The target is an SgcJ/EcaC family oxidoreductase from Paracoccaceae.

Target sequence: MRPMIAAAALLALSACASDMGMPGAMDGIADSSARFEAAFNAGDADALAALYTADAVALPPGAARVEGRDAIRDLWQGVFDSGVSDLNLTTESIRDNGANATELGRLTLTAPDGIGGRVTAYGKYIVLWERDGEGVWRLKWDIWNTQEGPG

Starting minibinder: DDDFFDFKSEDDFDKFEEYLEDRGISIERERESFEFDDGSAMRIETYELSDGREVTVAYQVDKDGEPLNFVLLDFDDDELDDYDFEFEVR

Structure prediction before any mutation:
Amino acid sequence: MRPMIAAAALLALSACASDMGMPGAMDGIADSSARFEAAFNAGDADALAALYTADAVALPPGAARVEGRDAIRDLWQGVFDSGVSDLNLTTESIRDNGANATELGRLTLTAPDGIGGRVTAYGKYIVLWERDGEGVWRLKWDIWNTQEGPG
Amino acid sequence: DDDFFDFKSEDDFDKFEEYLEDRGISIERERESFEFDDGSAMRIETYELSDGREVTVAYQVDKDGEPLNFVLLDFDDDELDDYDFEFEVR
């Protein structure tokens, strides 16, 4: 069996990033955003917090700013404990500034409606990204809003 | 869509401020900024409204200080719905 045949079989899932060999800021941020979405949807606050820089700041809607990886982990654990799930992230734009980048995007998620059902919330986010010394892109400022329903 | 917008110019930002002023809301501002090497920046601004609410806007500016994109935070959705405004989007 040739290695190229095996590599071609793997391309059906995510091989484009690995096949290119040298991901730029957009590819690195896309990878970190996918990991964020996966950790969120697994309810894994430790994995989610690890995607932030150590000095990160989160600005959640309707709450005080949250500073540092440990406090951000606690923020997300509380969000998961409230029953929030089903996060989907859509990048609208990225502006690459070398070791940093800014991303504008939209999100959807679901949450309990307080009467036994669920509601879909829609949001807009902006993230200041920072590439760490190992080349991994992490959230430095994470800022979002949400509202019920489209519009 | 009431608190979703992409601003492409300082004119759009001025419209937001004018809208709030027209509704009788006093605006005070606190700013935190992350400066990039090319002179552009990402900023967080908090406005304190006369009715006691805080409104946080996170946005990018280019090297000339022109706003590029906005995310509006900390709106009370019910009170936002009482304000008849829309932001231009591109």

The structures and binding effects described here are a model's best guesses, and none was measured.

The first mutant was Phe36→Gln. In the starting design, our initial baseline, this strand residue lay against the target's Asn97, Asn100, Thr102 and Leu128. The change was computed to be unfavorable. The model could no longer place the binder reliably, perhaps because a flexible amide covered this patch poorly.

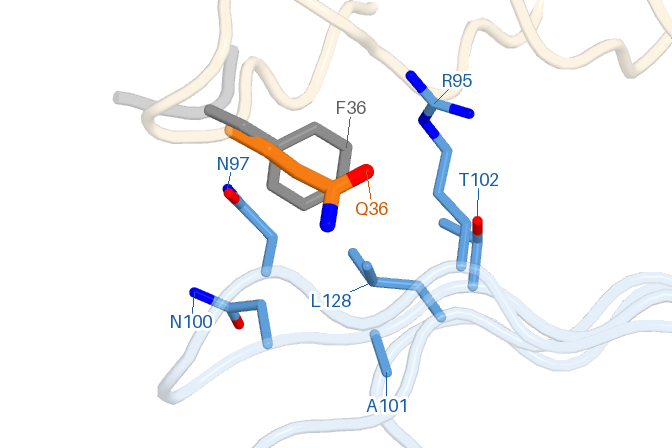
Phe36→Gln near target Asn97, Asn100, Thr102 and Leu128, with the old side chain gray, the new one orange and target residues blue. In every panel, a dashed line is a polar contact in that particular model; the text follows the consensus of the predictions, so the two can differ.

Met42→Ala changed the binder's second strand, where methionine reached the target's Thr102, Ile126, Val127, Leu128 and Trp141. This was computed to be unfavorable, and no dependable complex emerged. Alanine's lone methyl group probably left that largely hydrophobic surface uncovered.

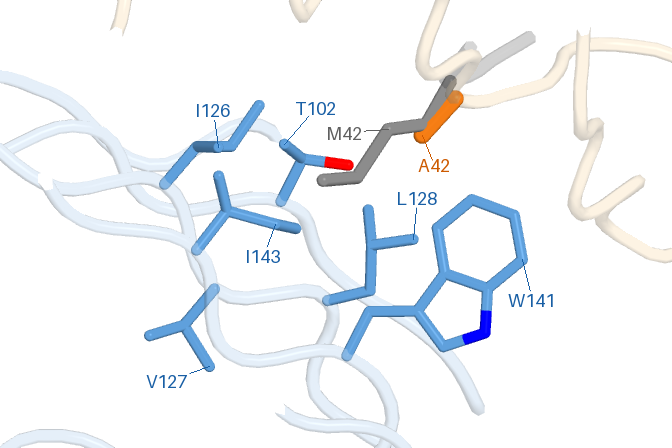
Met42→Ala with target Thr102, Ile126, Val127, Leu128 and Trp141.

Asp2→Thr altered a binder loop residue that had no consistent contact with the target. The computed effect was neutral. Threonine found no lasting partner either, and the baseline stayed as it was.

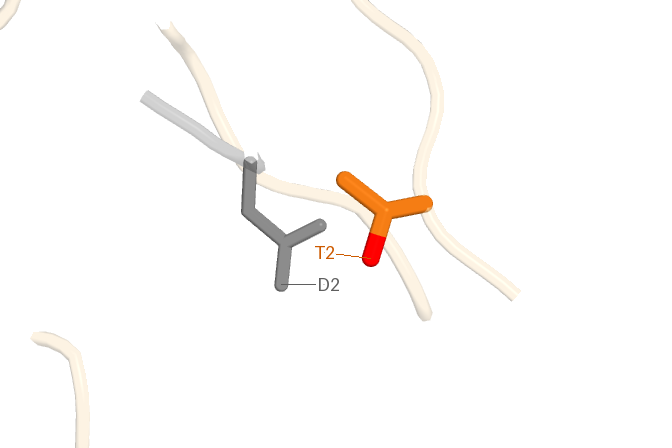
Asp2→Thr, with the old binder overlaid on the new pose and no target residue near enough to draw.

The next mutant paired Phe36→Ser with Asp38→Ala. The ring had covered the target patch around Leu128, while the loop aspartate only grazed target Arg95 and Asn97. Predicted binding was about the same, and the pair was not kept. The binder shifted, bringing Ser36 against target Trp141 and Ala38 against Asn100. Its Phe34 traded Asn100 and Leu128 for Arg65, and its Glu32 left Trp141. Phe36 was therefore replaceable here, possibly because the smaller residues allowed a different fit.

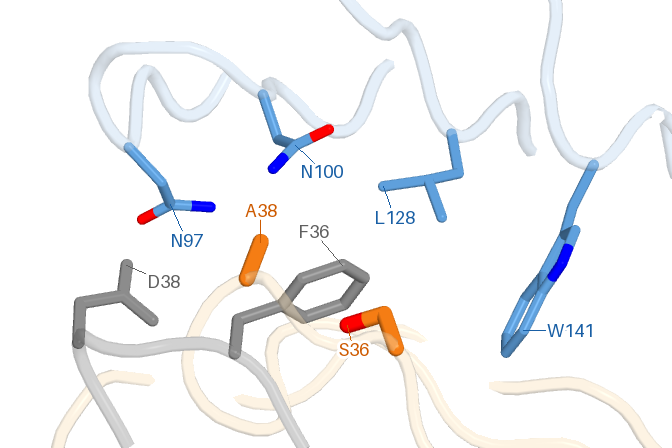
Phe36→Ser and Asp38→Ala near target Asn97, Asn100, Leu128 and Trp141, with the old binder overlaid on the new pose.

Phe36→Thr came with Gln60→Tyr. Besides the ring's contacts, this involved a third-strand glutamine that hydrogen-bonded to target Thr102 and rested on Ile126. The combination was computed to be unfavorable, with the binder's position left uncertain. Lost packing at 36 or crowding at 60 could each have been responsible.

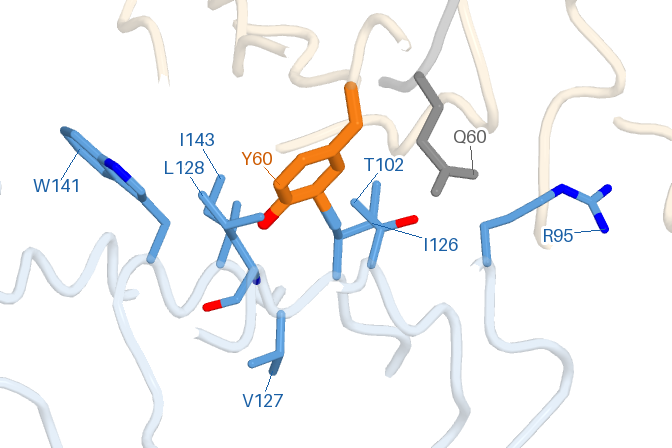
Gln60→Tyr among target Arg95, Thr102, Ile126 and Leu128.

In Phe5→Tyr with Ser40→Asn, the binder's phenylalanine had no regular partner on the target, and its serine just brushed Arg95 and Asn97. The calculation came out unfavorable. There was no trustworthy pose, and such sparse original contacts do not explain why.

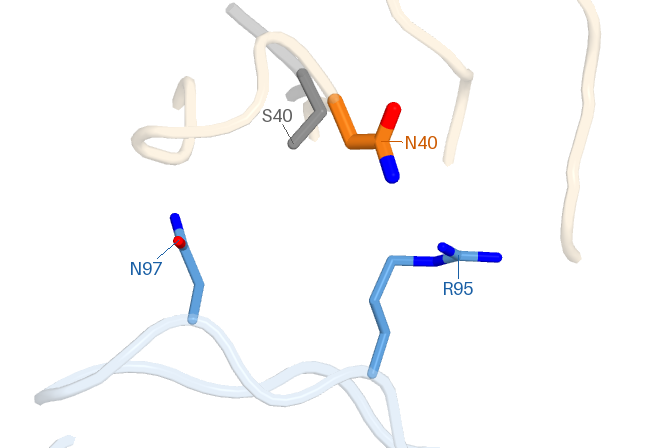
Ser40→Asn beside target Arg95 and Asn97.

Met42→Gln and Gln60→Arg replaced two binder residues that both touched the target's Thr102 and Ile126. Together they were computed to be unfavorable, yielding no convincing complex. An amide may have suited methionine's greasy surroundings poorly, or arginine may have been repelled by the target's nearby Arg95.

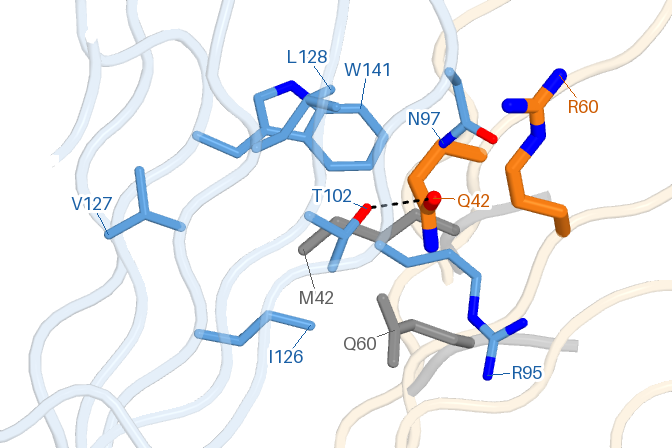
Met42→Gln and Gln60→Arg with target Arg95, Thr102, Ile126, Leu128 and Trp141.

Ala58→Trp enlarged a third-strand residue that sat against target Ile143. The prediction was unfavorable, and the binder's placement became doubtful. A site that accommodated a methyl group probably had no room for an indole.

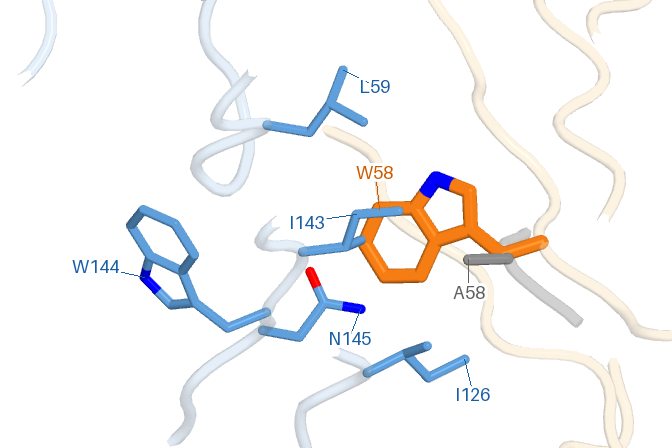
Ala58→Trp near target Leu59, Ile126, Ile143, Trp144 and Asn145.

Glu32→Val changed a first-strand residue that formed a salt bridge with target Arg65 and leaned on Trp141. Computed binding hardly moved, so the baseline kept glutamate. Valine still touched Trp141, although the salt bridge was gone and the binder's Met42 lost contact with Thr102 and Val127. The charge pair apparently contributed little, or valine's packing made up for it.

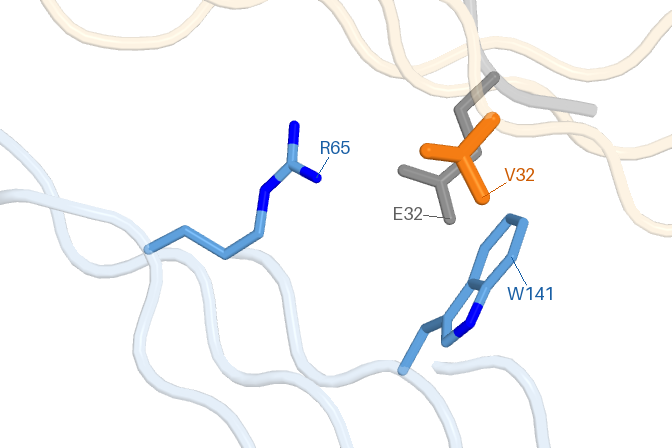
Glu32→Val with target Arg65 and Trp141.

Phe70→Tyr and Leu73→Gln both fell in the binder's fourth strand. Phe70 had skimmed target Leu104, and Leu73 had rested on Ile143 and Asn145. This mutant was computed to be strongly favorable and became the baseline. Gln73 hydrogen-bonded to the backbone of target Leu59 and Trp144 while packing against Leu59 and Ile143. Tyr70 made a backbone hydrogen bond with target Lys124, which the binder's Phe5 now touched too. Glutamine's amide can satisfy backbone groups as leucine cannot, a plausible source of the gain, but neither change was tried alone.

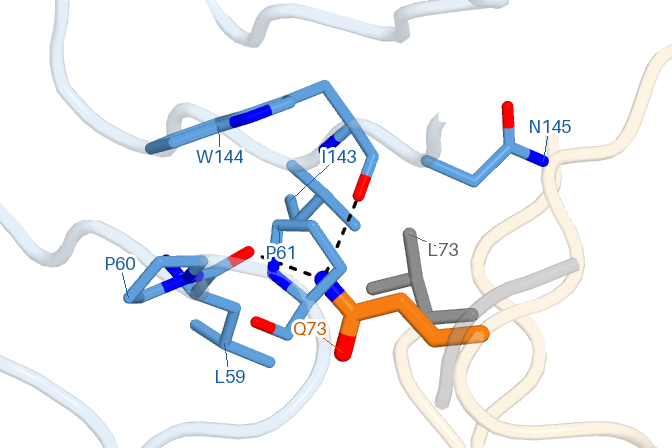
Leu73→Gln among target Leu59, Pro61, Ile143, Trp144 and Asn145.

On this new baseline came Asp74→Trp and Glu88→Asp, both in loop regions. Asp74 had hydrogen-bonded to the backbone of target Gly62, whereas Glu88 had no stable contact. The pair was computed to be unfavorable. Trp74 only grazed Gly62, and Asp88 remained without a partner. The binder moved, with its Leu68 reaching target Arg95 and its Phe5 leaving Lys124. Losing the hydrogen bond seems the likeliest cause.

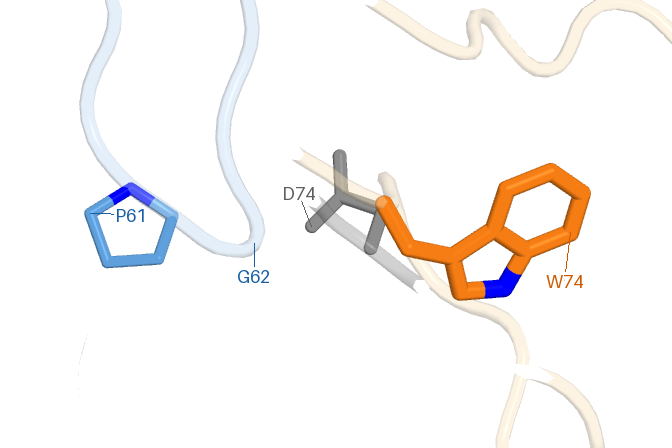
Asp74→Trp beside target Pro61 and Gly62.

Met42→Thr was combined with Val89→Leu. Methionine had spanned the target surface from Ile126 to Trp141, and valine had made glancing contact with Gln147. The computed effect was strongly unfavorable, with no credible pose. A short, polar threonine would fit the pattern of other Met42 replacements, though Leu89 may have shared the blame.

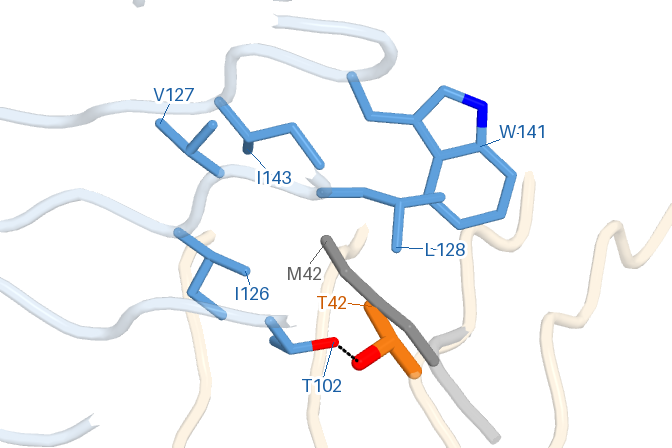
Met42→Thr with target Thr102, Ile126, Val127, Leu128 and Trp141.

Phe7→Ile and Phe36→Thr exchanged two binder rings. In this baseline, Phe7 lay against target Glu92, Leu104, Arg106 and Lys124, and Phe36 still covered the Leu128 patch. The model judged the mutant highly unfavorable and could not settle on a complex. Either smaller, branched side chain might have failed to supply the ring's broad contact.

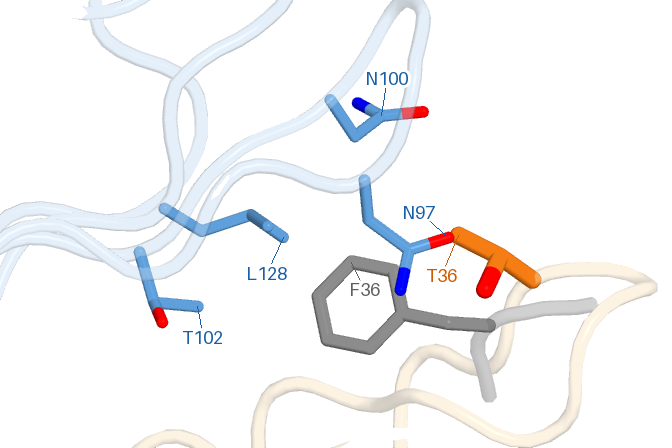
Phe36→Thr near target Asn97, Asn100, Thr102 and Leu128, with the mutant overlaid on the baseline pose.

Another mutant joined Phe34→Asp to Asp38→Ser. The binder's Phe34 had nestled against target Asn100, Leu128, Lys140 and Trp141, and its Asp38 now hydrogen-bonded to Asn97. This was computed to be very unfavorable, leaving the binding mode unresolved. Placing a carboxylate against leucine and tryptophan was probably costly, although the change at 38 could also have mattered.

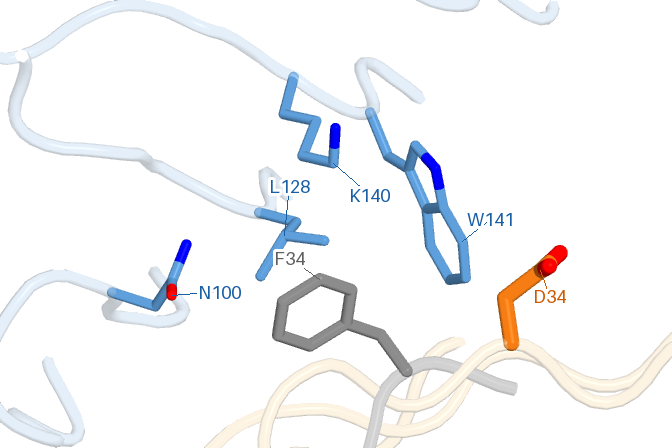
Phe34→Asp near target Asn100, Leu128, Lys140 and Trp141, with the mutant overlaid on the baseline pose.

Tyr70→Arg revisited the binder residue that shared a backbone hydrogen bond with target Lys124. The result was computed to be strongly unfavorable, and no reliable pose remained. That bond alone does not explain it, since arginine has the same backbone. The ring may have supported the strand, or the added positive charge may have been unwelcome beside the lysine.

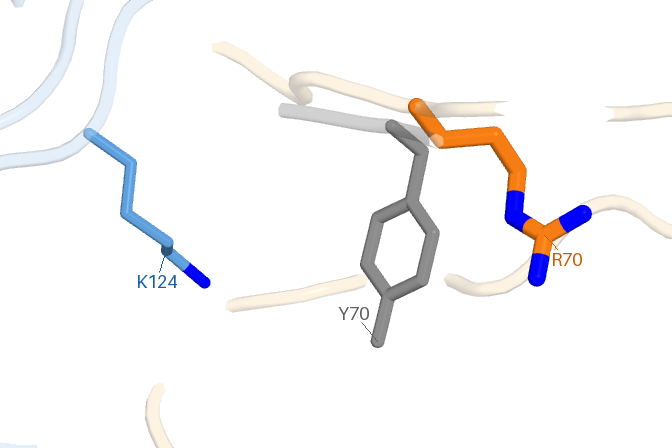
Tyr70→Arg beside target Lys124.

Glu54→Arg reversed the charge of a third-strand residue with no persistent target contact. It was computed to be favorable and joined the baseline. Arg54 hydrogen-bonded to the backbone of target Ala63, presumably because its long side chain could donate to a carbonyl as glutamate could not. The binder also shifted, its Leu68 meeting Arg95 and its Phe5 leaving Lys124. That same exchange had accompanied the unfavorable Asp74→Trp pair, making the new bond the better explanation.

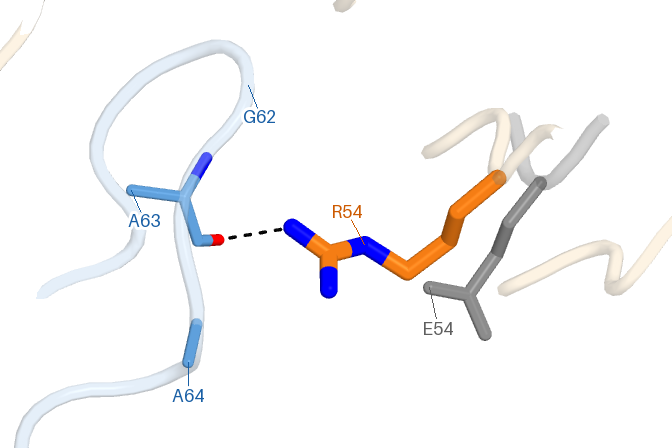
Glu54→Arg beside target Gly62, Ala63 and Ala64.

The best design thus carried Glu54→Arg, Phe70→Tyr and Leu73→Gln. Its predicted binding was far better than the starting design's, and its interface was modelled with confidence.

Final sequence: DDDFFDFKSEDDFDKFEEYLEDRGISIERERESFEFDDGSAMRIETYELSDGRRVTVAYQVDKDGEPLNYVLQDFDDDELDDYDFEFEVR

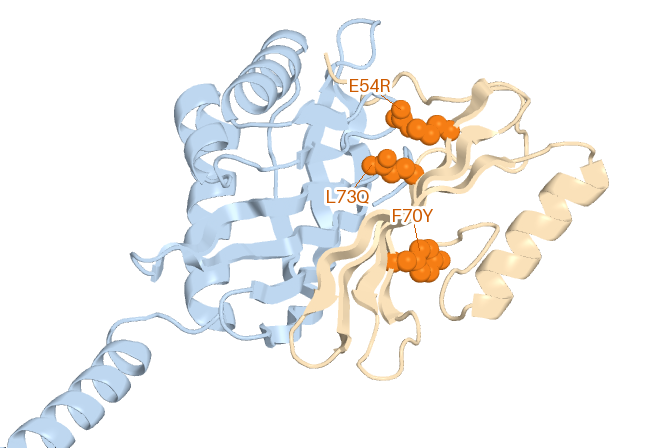
The final complex, with the target pale blue, the binder pale orange and the side chains that differ from the start as orange spheres.

The predictions favor a binder whose strands cover the target's Ile126, Leu128, Trp141 and Ile143 with nonpolar side chains. That means a long methionine at binder position 42, a small residue at 58, and probably phenylalanine at 34. Phenylalanine is also the safer choice at 36, although serine was tolerated alongside Ala38.

Beside this patch, the predictions favor hydrogen bonds to the target's backbone: from Gln73 to Leu59 and Trp144, from Arg54 to Ala63, and from Asp74 to Gly62. Tyrosine suits binder position 70 next to target Lys124, though its benefit was never separated from that of Gln73. The binder's Gln60 and Phe7 look worth keeping, on evidence from paired changes only, while the salt bridge from Glu32 appears optional. The changes to avoid are short or polar residues at 42, bulk at 58, arginine at 70, and probably an acid at 34 or tryptophan at 74.